# Nanobody mutants against a PatA-like N-terminal domain

The target is a PatA-like N-terminal domain-containing protein from Actinomycetota, and the sequence used may represent just one domain of it. The binding site covers the face of several strands and their neighboring loops, and it mixes charged side chains with glycine, proline and other nonpolar residues. The binder is a 116-residue nanobody (VHH).

Target sequence: MAVNGRLDCFALGDVLQVLSLRRASGIVRISGDCAQGEIHLEAGAPVRAGTEGGQAGEDAFFLLLRNSSGEFTFHSQDDLSTTTEATEEAGTPMPRGTEITRRLDALLLQAAHMQTSAST

Starting nanobody: QVQLQESGGGLVQAGGSLRLSCVASGRTFFSDVMVWFRQAPGKERKFVAAIDYSRTEYAESVKGRFTISRDNAKNTVHLQMNSLKPEDTAVYYCHSENYFTKAHYWGKGTQVTVSS

The two are predicted to dock like this:
């Protein structure tokens, strides 16, 4: 499933809610006025995010939500080139802090409070 | 047609510094975890450092001496190696893993030799 559009027409939070209702898995790529980056979804849940500026995890998620204009593209797991190769030895350390573990509704509620505070 | 190309290896005296680069081509890899491994003669390939967006992880033996960084605009990852020791002598390999698809790519490696 592929979805694309403009952030000045569709708020990113609304896009994520639609993808969550569809239980979509894949990558939302964002090129916006505040930040560029991506949010990874598994079965409708955000699981990872990062920006080209280097922010990661929830920090990246919130920064990407601040975009008021620009473009988004969702690439579903079925549309991505997928190859599973077990070329790594078990136990390779991976950096922490790029994952998102909170539910989408909690994240969006927090984002709404941040936007309300900023506009006051 | 995806390729990783390492550079910056060479011969250096103990206590010296080198900066390795790995340029990725064929695709942008900023969503990938980028990893440096090394393999000394007759030894197993070992983890050195990893970077995922701005988050980093290091092998204990290199903490405080090596710094991994990336330049997403140039699709490049770097390994700054300071205070080099003879035991750092190895072929250094660049590796990428896509977090979502688990696709992996390896570079051909660059030799680092630290003389005492």
């Amino acid at each position: 499933m592929a979805v694309n559009g403009r952030l000045d027409c569709f708020a990113l939070g609304d896009v994520l809610q639609v993808l969550s209702l569809r239980r979509a898995s894949g990558i939302v790529r964002i090129s916006g006025d505040c930040a560029q980056g991506e949010i990874h979804l598994e079965a409708g849940a955000p699981v990872r995010a990062g920006t080209e500026g280097g922010q990661a995890g929830e920090d990246a998620f919130f920064l990407l939500l601040r975009n008021s204009s620009g473009e988004f593209t969702f690439h579903s797991q079925d549309d991505l080139s997928t190859t599973t190769e077990a070329t790594e030895e078990a136990g390779t350390p991976m950096p922490r802090g790029t994952e998102i573990t909170r539910r989408l509704d909690a994240l969006l509620l927090q984002a709404a409070h941040m936007q309300t505070s900023a506009s006051t | 047609q995806v390729q990783l190309q390492e550079s910056g290896g060479g011969l250096v005296q103990a206590g010296g510094s080198l900066r390795l680069s790995c340029v990725a081509s064929g695709r942008t890899f900023f969503s990938d975890v980028m990893v440096w491994f090394r393999q000394a003669p007759g030894k197993e390939r070992k983890f050195v450092a990893a970077i995922d967006y701005s988050r980093t992880e290091y092998a204990e033996s290199v903490k405080g001496r090596f710094t991994i960084s990336r330049d997403n605009a140039k699709n490049t990852v770097h390994l700054q190696m300071n205070s080099l020791k003879p035991e750092d002598t190895a072929v250094y390999y660049c590796h990428s893993e896509n977090y979502f698809t688990k696709a992996h790519y390896w570079g051909k490696g660059t030799q680092v030799t630290v003389s005492s």

Residues are numbered sequentially along each chain, not by an antibody scheme. Nothing here is measured in a lab: both the structures and the effect of each swap come from computational prediction.

In the starting model, the binder's CDR1 and CDR2 loops lie across the strands around target E38 and R48. CDR2 and framework residue F47 also meet the target loop running from T92 to E99, while CDR3 reaches toward target G26 and Q77. Each mutant is compared with the parent sequence, meaning the best design up to that point.

## D52R

Binder D52, in CDR2, forms a salt bridge with target R48, hydrogen-bonds to target T98 and rests against both T98 and P95. Swapping it for arginine gives a large predicted loss.

The mutant has no reliable docked model, so its contacts cannot be read. The likely cause is that a long, positive side chain now faces target R48, turning attraction into repulsion.

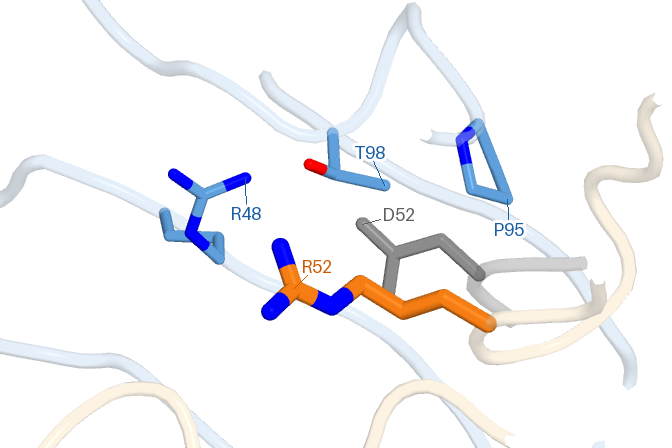
D52R is shown with the old side chain in gray, the new one in orange, and target residues R48, P95 and T98 in blue. Only one of the repeated predictions is pictured each time, with dashes for its possible hydrogen bonds; only those that persist from model to model count as bonds in the text.

## D52Q

Glutamine replaces the same binder aspartate, the partner of target R48 and T98, with a neutral and slightly longer side chain. This swap is computed to be unfavorable, though less so than arginine.

Again the binder cannot be placed with confidence. Glutamine can hydrogen-bond but cannot form a salt bridge, so the two mutants together suggest that the short, negatively charged side chain is what matters. D52 stays.

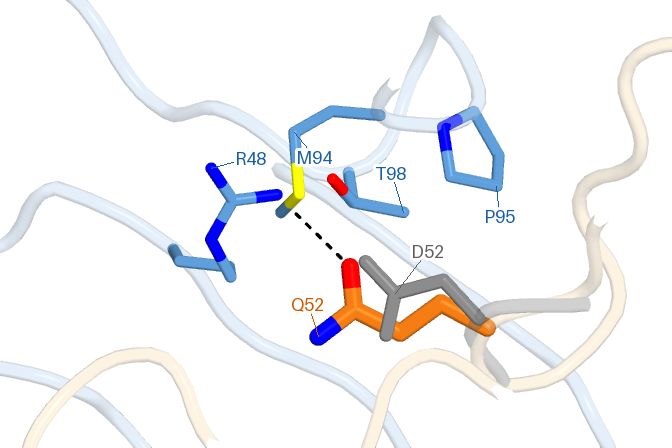
D52Q is shown beside target R48, M94, P95 and T98.

## Y53H

Binder Y53, also in CDR2, hydrogen-bonds to target E38 and lies against target E38, R48, A49, G50, A56 and T98. With histidine here, the modelled interface deteriorates sharply.

No dependable binding arrangement emerges. Histidine's smaller, more polar ring probably cannot cover the surface that tyrosine does, where small alanine and glycine residues let a broad ring come close to the backbone.

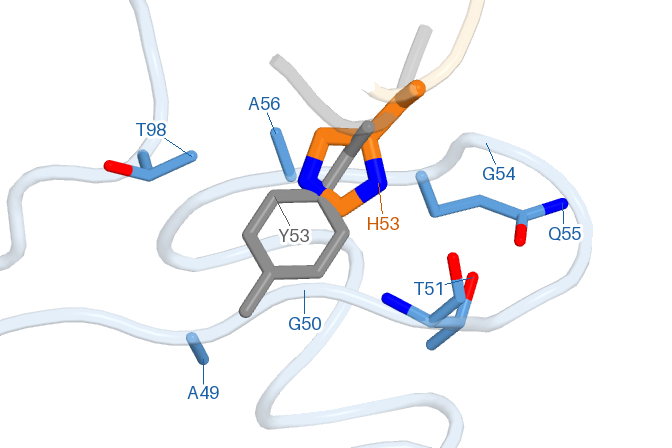
Y53H is shown with target residues including A49, G50, A56 and T98.

## H95K

Binder H95, at the base of CDR3, has no consistent contact with the target. The predicted effect of swapping it for lysine is neutral, and the parent sequence is retained.

The lysine only grazes target E89, while binder F100 picks up contacts with target H40 and V47. A positive charge near a glutamate might seem helpful, but so marginal an encounter apparently contributes little.

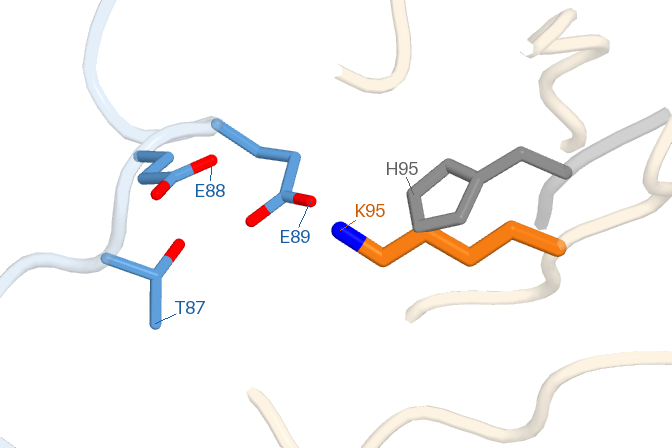
H95K is shown near target T87, E88 and E89.

## V33M

Binder V33, in CDR1, sits against target M94. The methionine mutant is expected to bind about as well as the parent sequence and is not carried forward.

The longer side chain touches target P95 as well as M94, and binder N72 gains a hydrogen bond to the backbone of target E52. However, binder Y53 loses its hydrogen bond and packing with target E38, and binder R55 leaves target T98. These gains and losses may simply cancel.

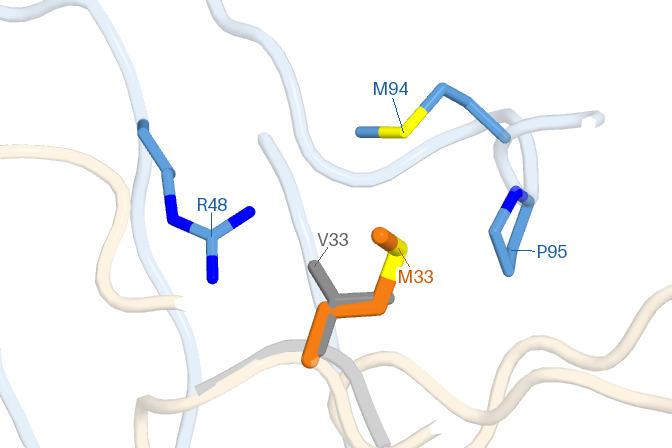
V33M is shown with target R48, M94 and P95.

## E57M

Binder E57, in CDR2, leans on target P95 and forms no salt bridge. Methionine in its place brings neither a predicted gain nor a loss, so glutamate remains.

M57 contacts both P93 and P95 of the target, while binder Y53 loses touch with target A56. The charge at this position seems dispensable, and another flexible chain of similar length can serve against the prolines.

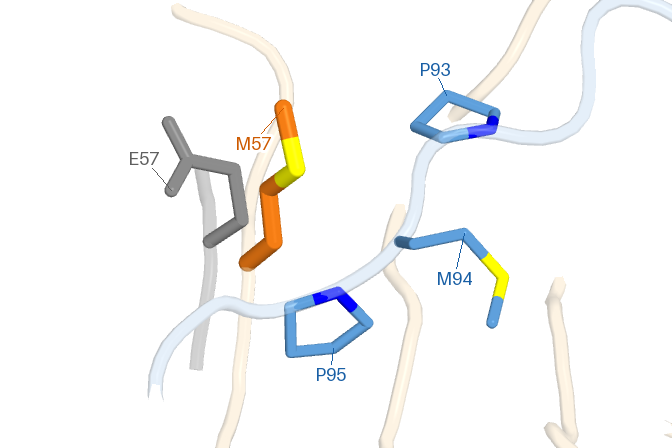
E57M is shown against target P93, M94 and P95.

## E57P

Here the binder glutamate that rests on target P95 becomes proline. The predicted effect is negative.

The model yields no trustworthy placement for this mutant. Proline lacks the reach and flexibility of glutamate or methionine, and it also restricts the backbone and removes an amide hydrogen. Any of these changes could disturb the way CDR2 meets the target loop.

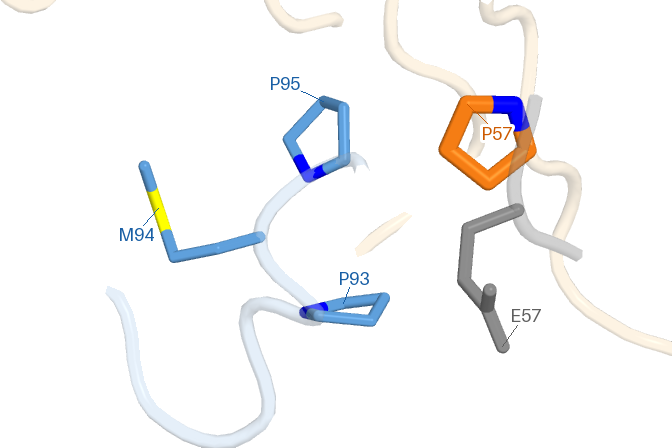
E57P is shown alongside target P93, M94 and P95.

## T101D

Binder T101, in CDR3, only brushes the target stretch from L80 to T83. With aspartate, the modelled interface is essentially as good as before, and the swap is not adopted.

D101 makes no lasting target contact, although the backbone of binder F100 gains a hydrogen bond to target Q77. Position 101 appears too peripheral for this change to matter much.

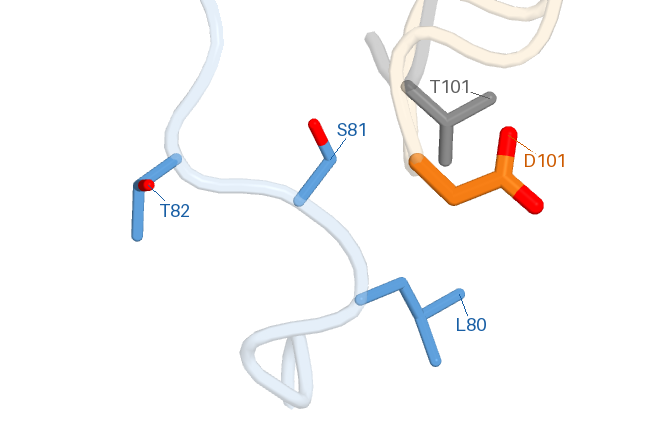
T101D is shown near target L80, S81 and T82.

## S31N

Binder S31, in CDR1, hydrogen-bonds to target R48 through its backbone. The asparagine mutant is expected to be a weaker binder.

Its position on the target is uncertain. Asparagine has the same backbone groups as serine, so the difficulty probably lies with the larger side chain, which may crowd the target strands and displace the loop.

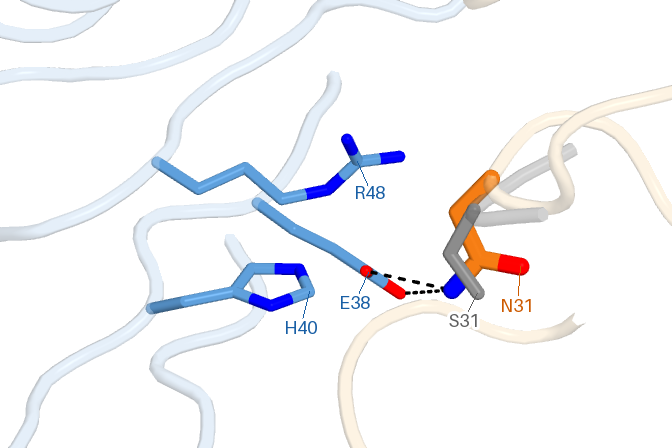
S31N is shown with target E38, H40 and R48.

## E57Y

This mutant puts an aromatic ring in place of binder E57, next to target P95. The result is a predicted loss.

There is no well-defined complex to inspect. Aromatic rings often stack well on proline, but the contrast with methionine suggests that this spot accommodates a slender, flexible chain more easily than a rigid ring.

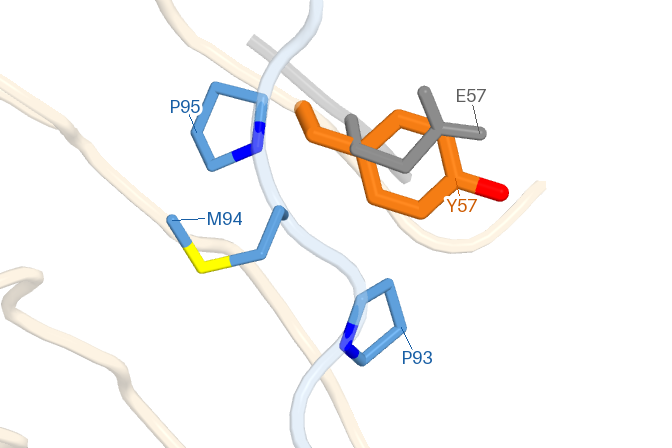
E57Y is shown beside target P93, M94 and P95.

## S54G

Binder S54, in CDR2, touches target G54 and makes two kinds of hydrogen bond to its backbone, one from the main chain and one from the side chain. Swapping the serine for glycine produces a large predicted gain, and S54G becomes the parent sequence.

Only the main-chain hydrogen bond to target G54 remains, so the contacts alone do not explain the improvement. Glycine allows backbone angles that are costly for other residues, and it may let the CDR2 turn settle against the target with less strain.

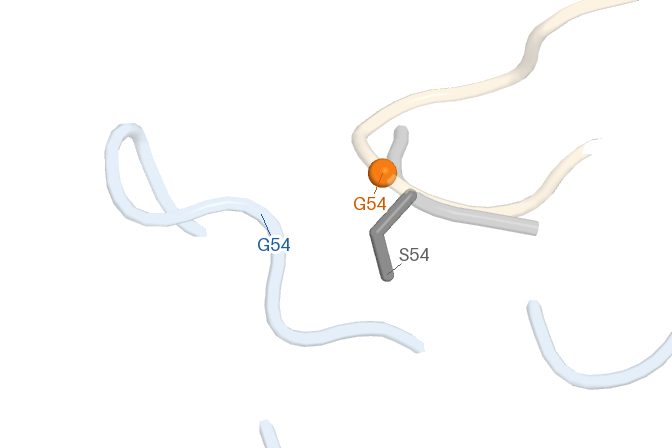
S54G in the binder is shown opposite target G54.

## E57W

In the S54G parent sequence, binder E57 still rests on target P95. Replacing it with tryptophan is computed to be unfavorable.

W57 keeps the P95 contact without adding another. Binder T101 now meets target L80, but binder R55 loses target T98 and binder Y99 loses its hydrogen bond to target E99. The bulky ring may shift the binder slightly, which fits the pattern at position 57: methionine is tolerated, whereas all three ring-containing replacements are predicted losses.

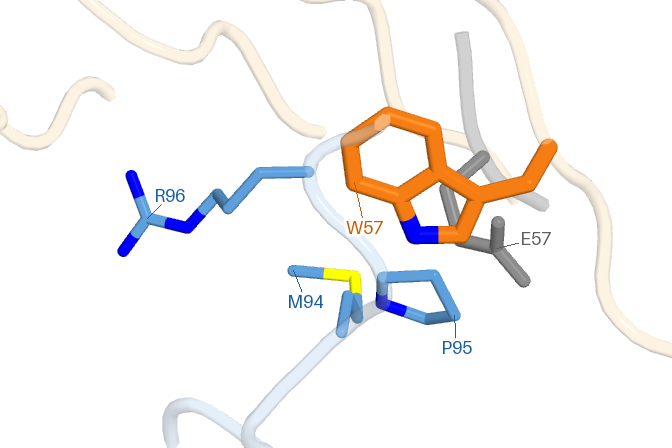
E57W is shown with target M94, P95 and R96.

## R55Y

Binder R55, in CDR2, lies against target A56 and T98 in the parent sequence. When it becomes tyrosine, the modelled interface deteriorates.

Y55 keeps both contacts and adds target R96 and G97, so lost packing is not the explanation. One possibility is that arginine's positive charge suits the nearby target D59, an attraction that tyrosine cannot supply. R55 is kept.

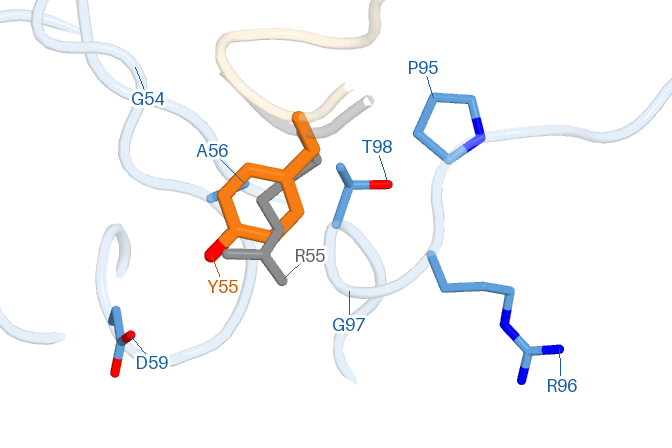
R55Y is shown among target residues including A56, D59, R96, G97 and T98.

## Y99S

Binder Y99, in CDR3, lies along target R48 and hydrogen-bonds to target E99. The much smaller serine is computed to make little difference, and the parent sequence stays as it is.

S99 gives up the bond to target E99 but still touches target R48 and now hydrogen-bonds to it. One polar contact may compensate for the other, and the aromatic ring does not appear essential.

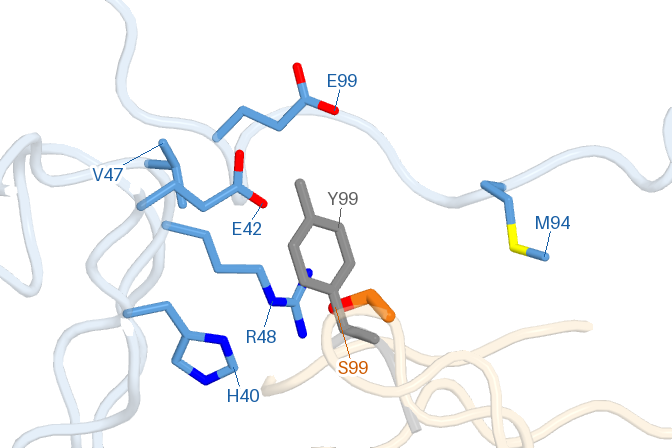
Y99S is shown with target residues including R48 and E99.

## F100R

Binder F100, in CDR3, contacts target G26, E42 and Q77 in the parent sequence. The predicted effect of arginine is positive, and S54G+F100R becomes the parent sequence.

R100 forms a salt bridge with target E42, hydrogen-bonds to target Q77 and sits against target G26, I27 and Q77. Binder R55 also gains a contact with target G97. Arginine probably suits this patch because its long chain preserves packing while its charged tip pairs with polar groups that phenylalanine could only touch.

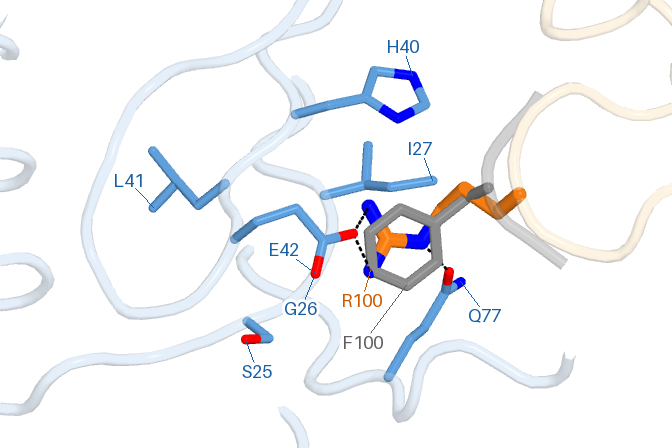
F100R is shown with target residues including G26, I27, E42 and Q77.

## S31N revisited

In the S54G+F100R parent sequence, binder S31 hydrogen-bonds to target E38 through its side chain and to target R48 through its backbone. Asparagine is computed to be strongly unfavorable, a larger setback than in the starting sequence.

Once more, no credible docked model results. Both S31N mutants are consistent with a tight space that favors serine, and here the swap may also break the bond to target E38.

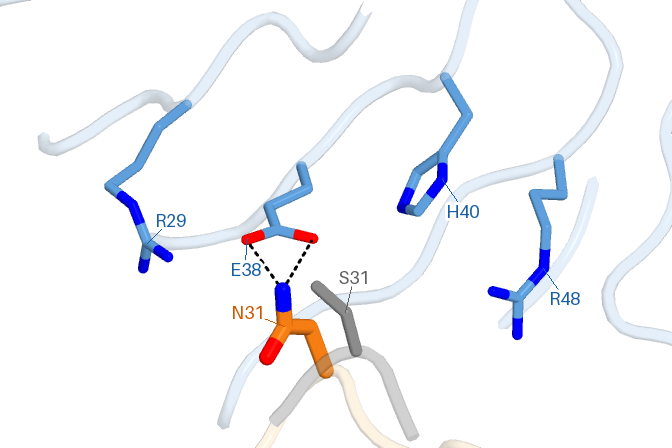
S31N is shown with target R29, E38, H40 and R48.

## The resulting design

The best design is S54G+F100R. It has a confidently modelled interface and is expected to be a much stronger binder than the starting nanobody.

Final sequence: QVQLQESGGGLVQAGGSLRLSCVASGRTFFSDVMVWFRQAPGKERKFVAAIDYGRTEYAESVKGRFTISRDNAKNTVHLQMNSLKPEDTAVYYCHSENYRTKAHYWGKGTQVTVSS

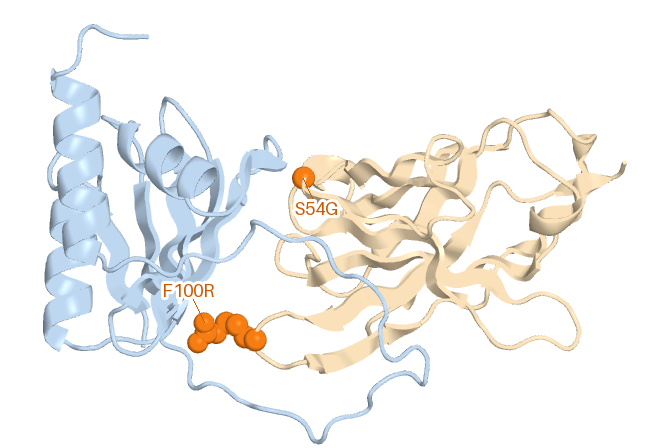
The final complex is shown with the target in pale blue, the binder in pale orange, and the side chains that differ from the start as orange spheres.

## What this target wants from a binder

The predictions favor an interface built around CDR2 and target R48. Binder position 52 calls for aspartate to pair with that arginine, and position 53 for a broad tyrosine ring over target A49 and G50. Glycine is preferred at binder position 54, where the two backbones meet. Arginine is preferred at 55, and in the final model it forms a salt bridge with target D59.

Outside CDR2, the models favor a small serine at binder position 31, bonded to target E38 and R48, and an arginine at 100, paired with target E42 and Q77. Binder F47 rests on target T92 and P93, and binder R45 pairs with target E89, though neither framework position is tested.

Binder position 57 accepts flexible glutamate or methionine, and positions 33, 95, 99 and 101 each tolerate the one swap tried, without predicted benefit. The predictions argue against removing or reversing the charge at 52, histidine at 53, tyrosine at 55, asparagine at 31, and proline, tyrosine or tryptophan at 57. Overall, they appear to reward matched charges and a close backbone fit more than added bulk or extra contacts.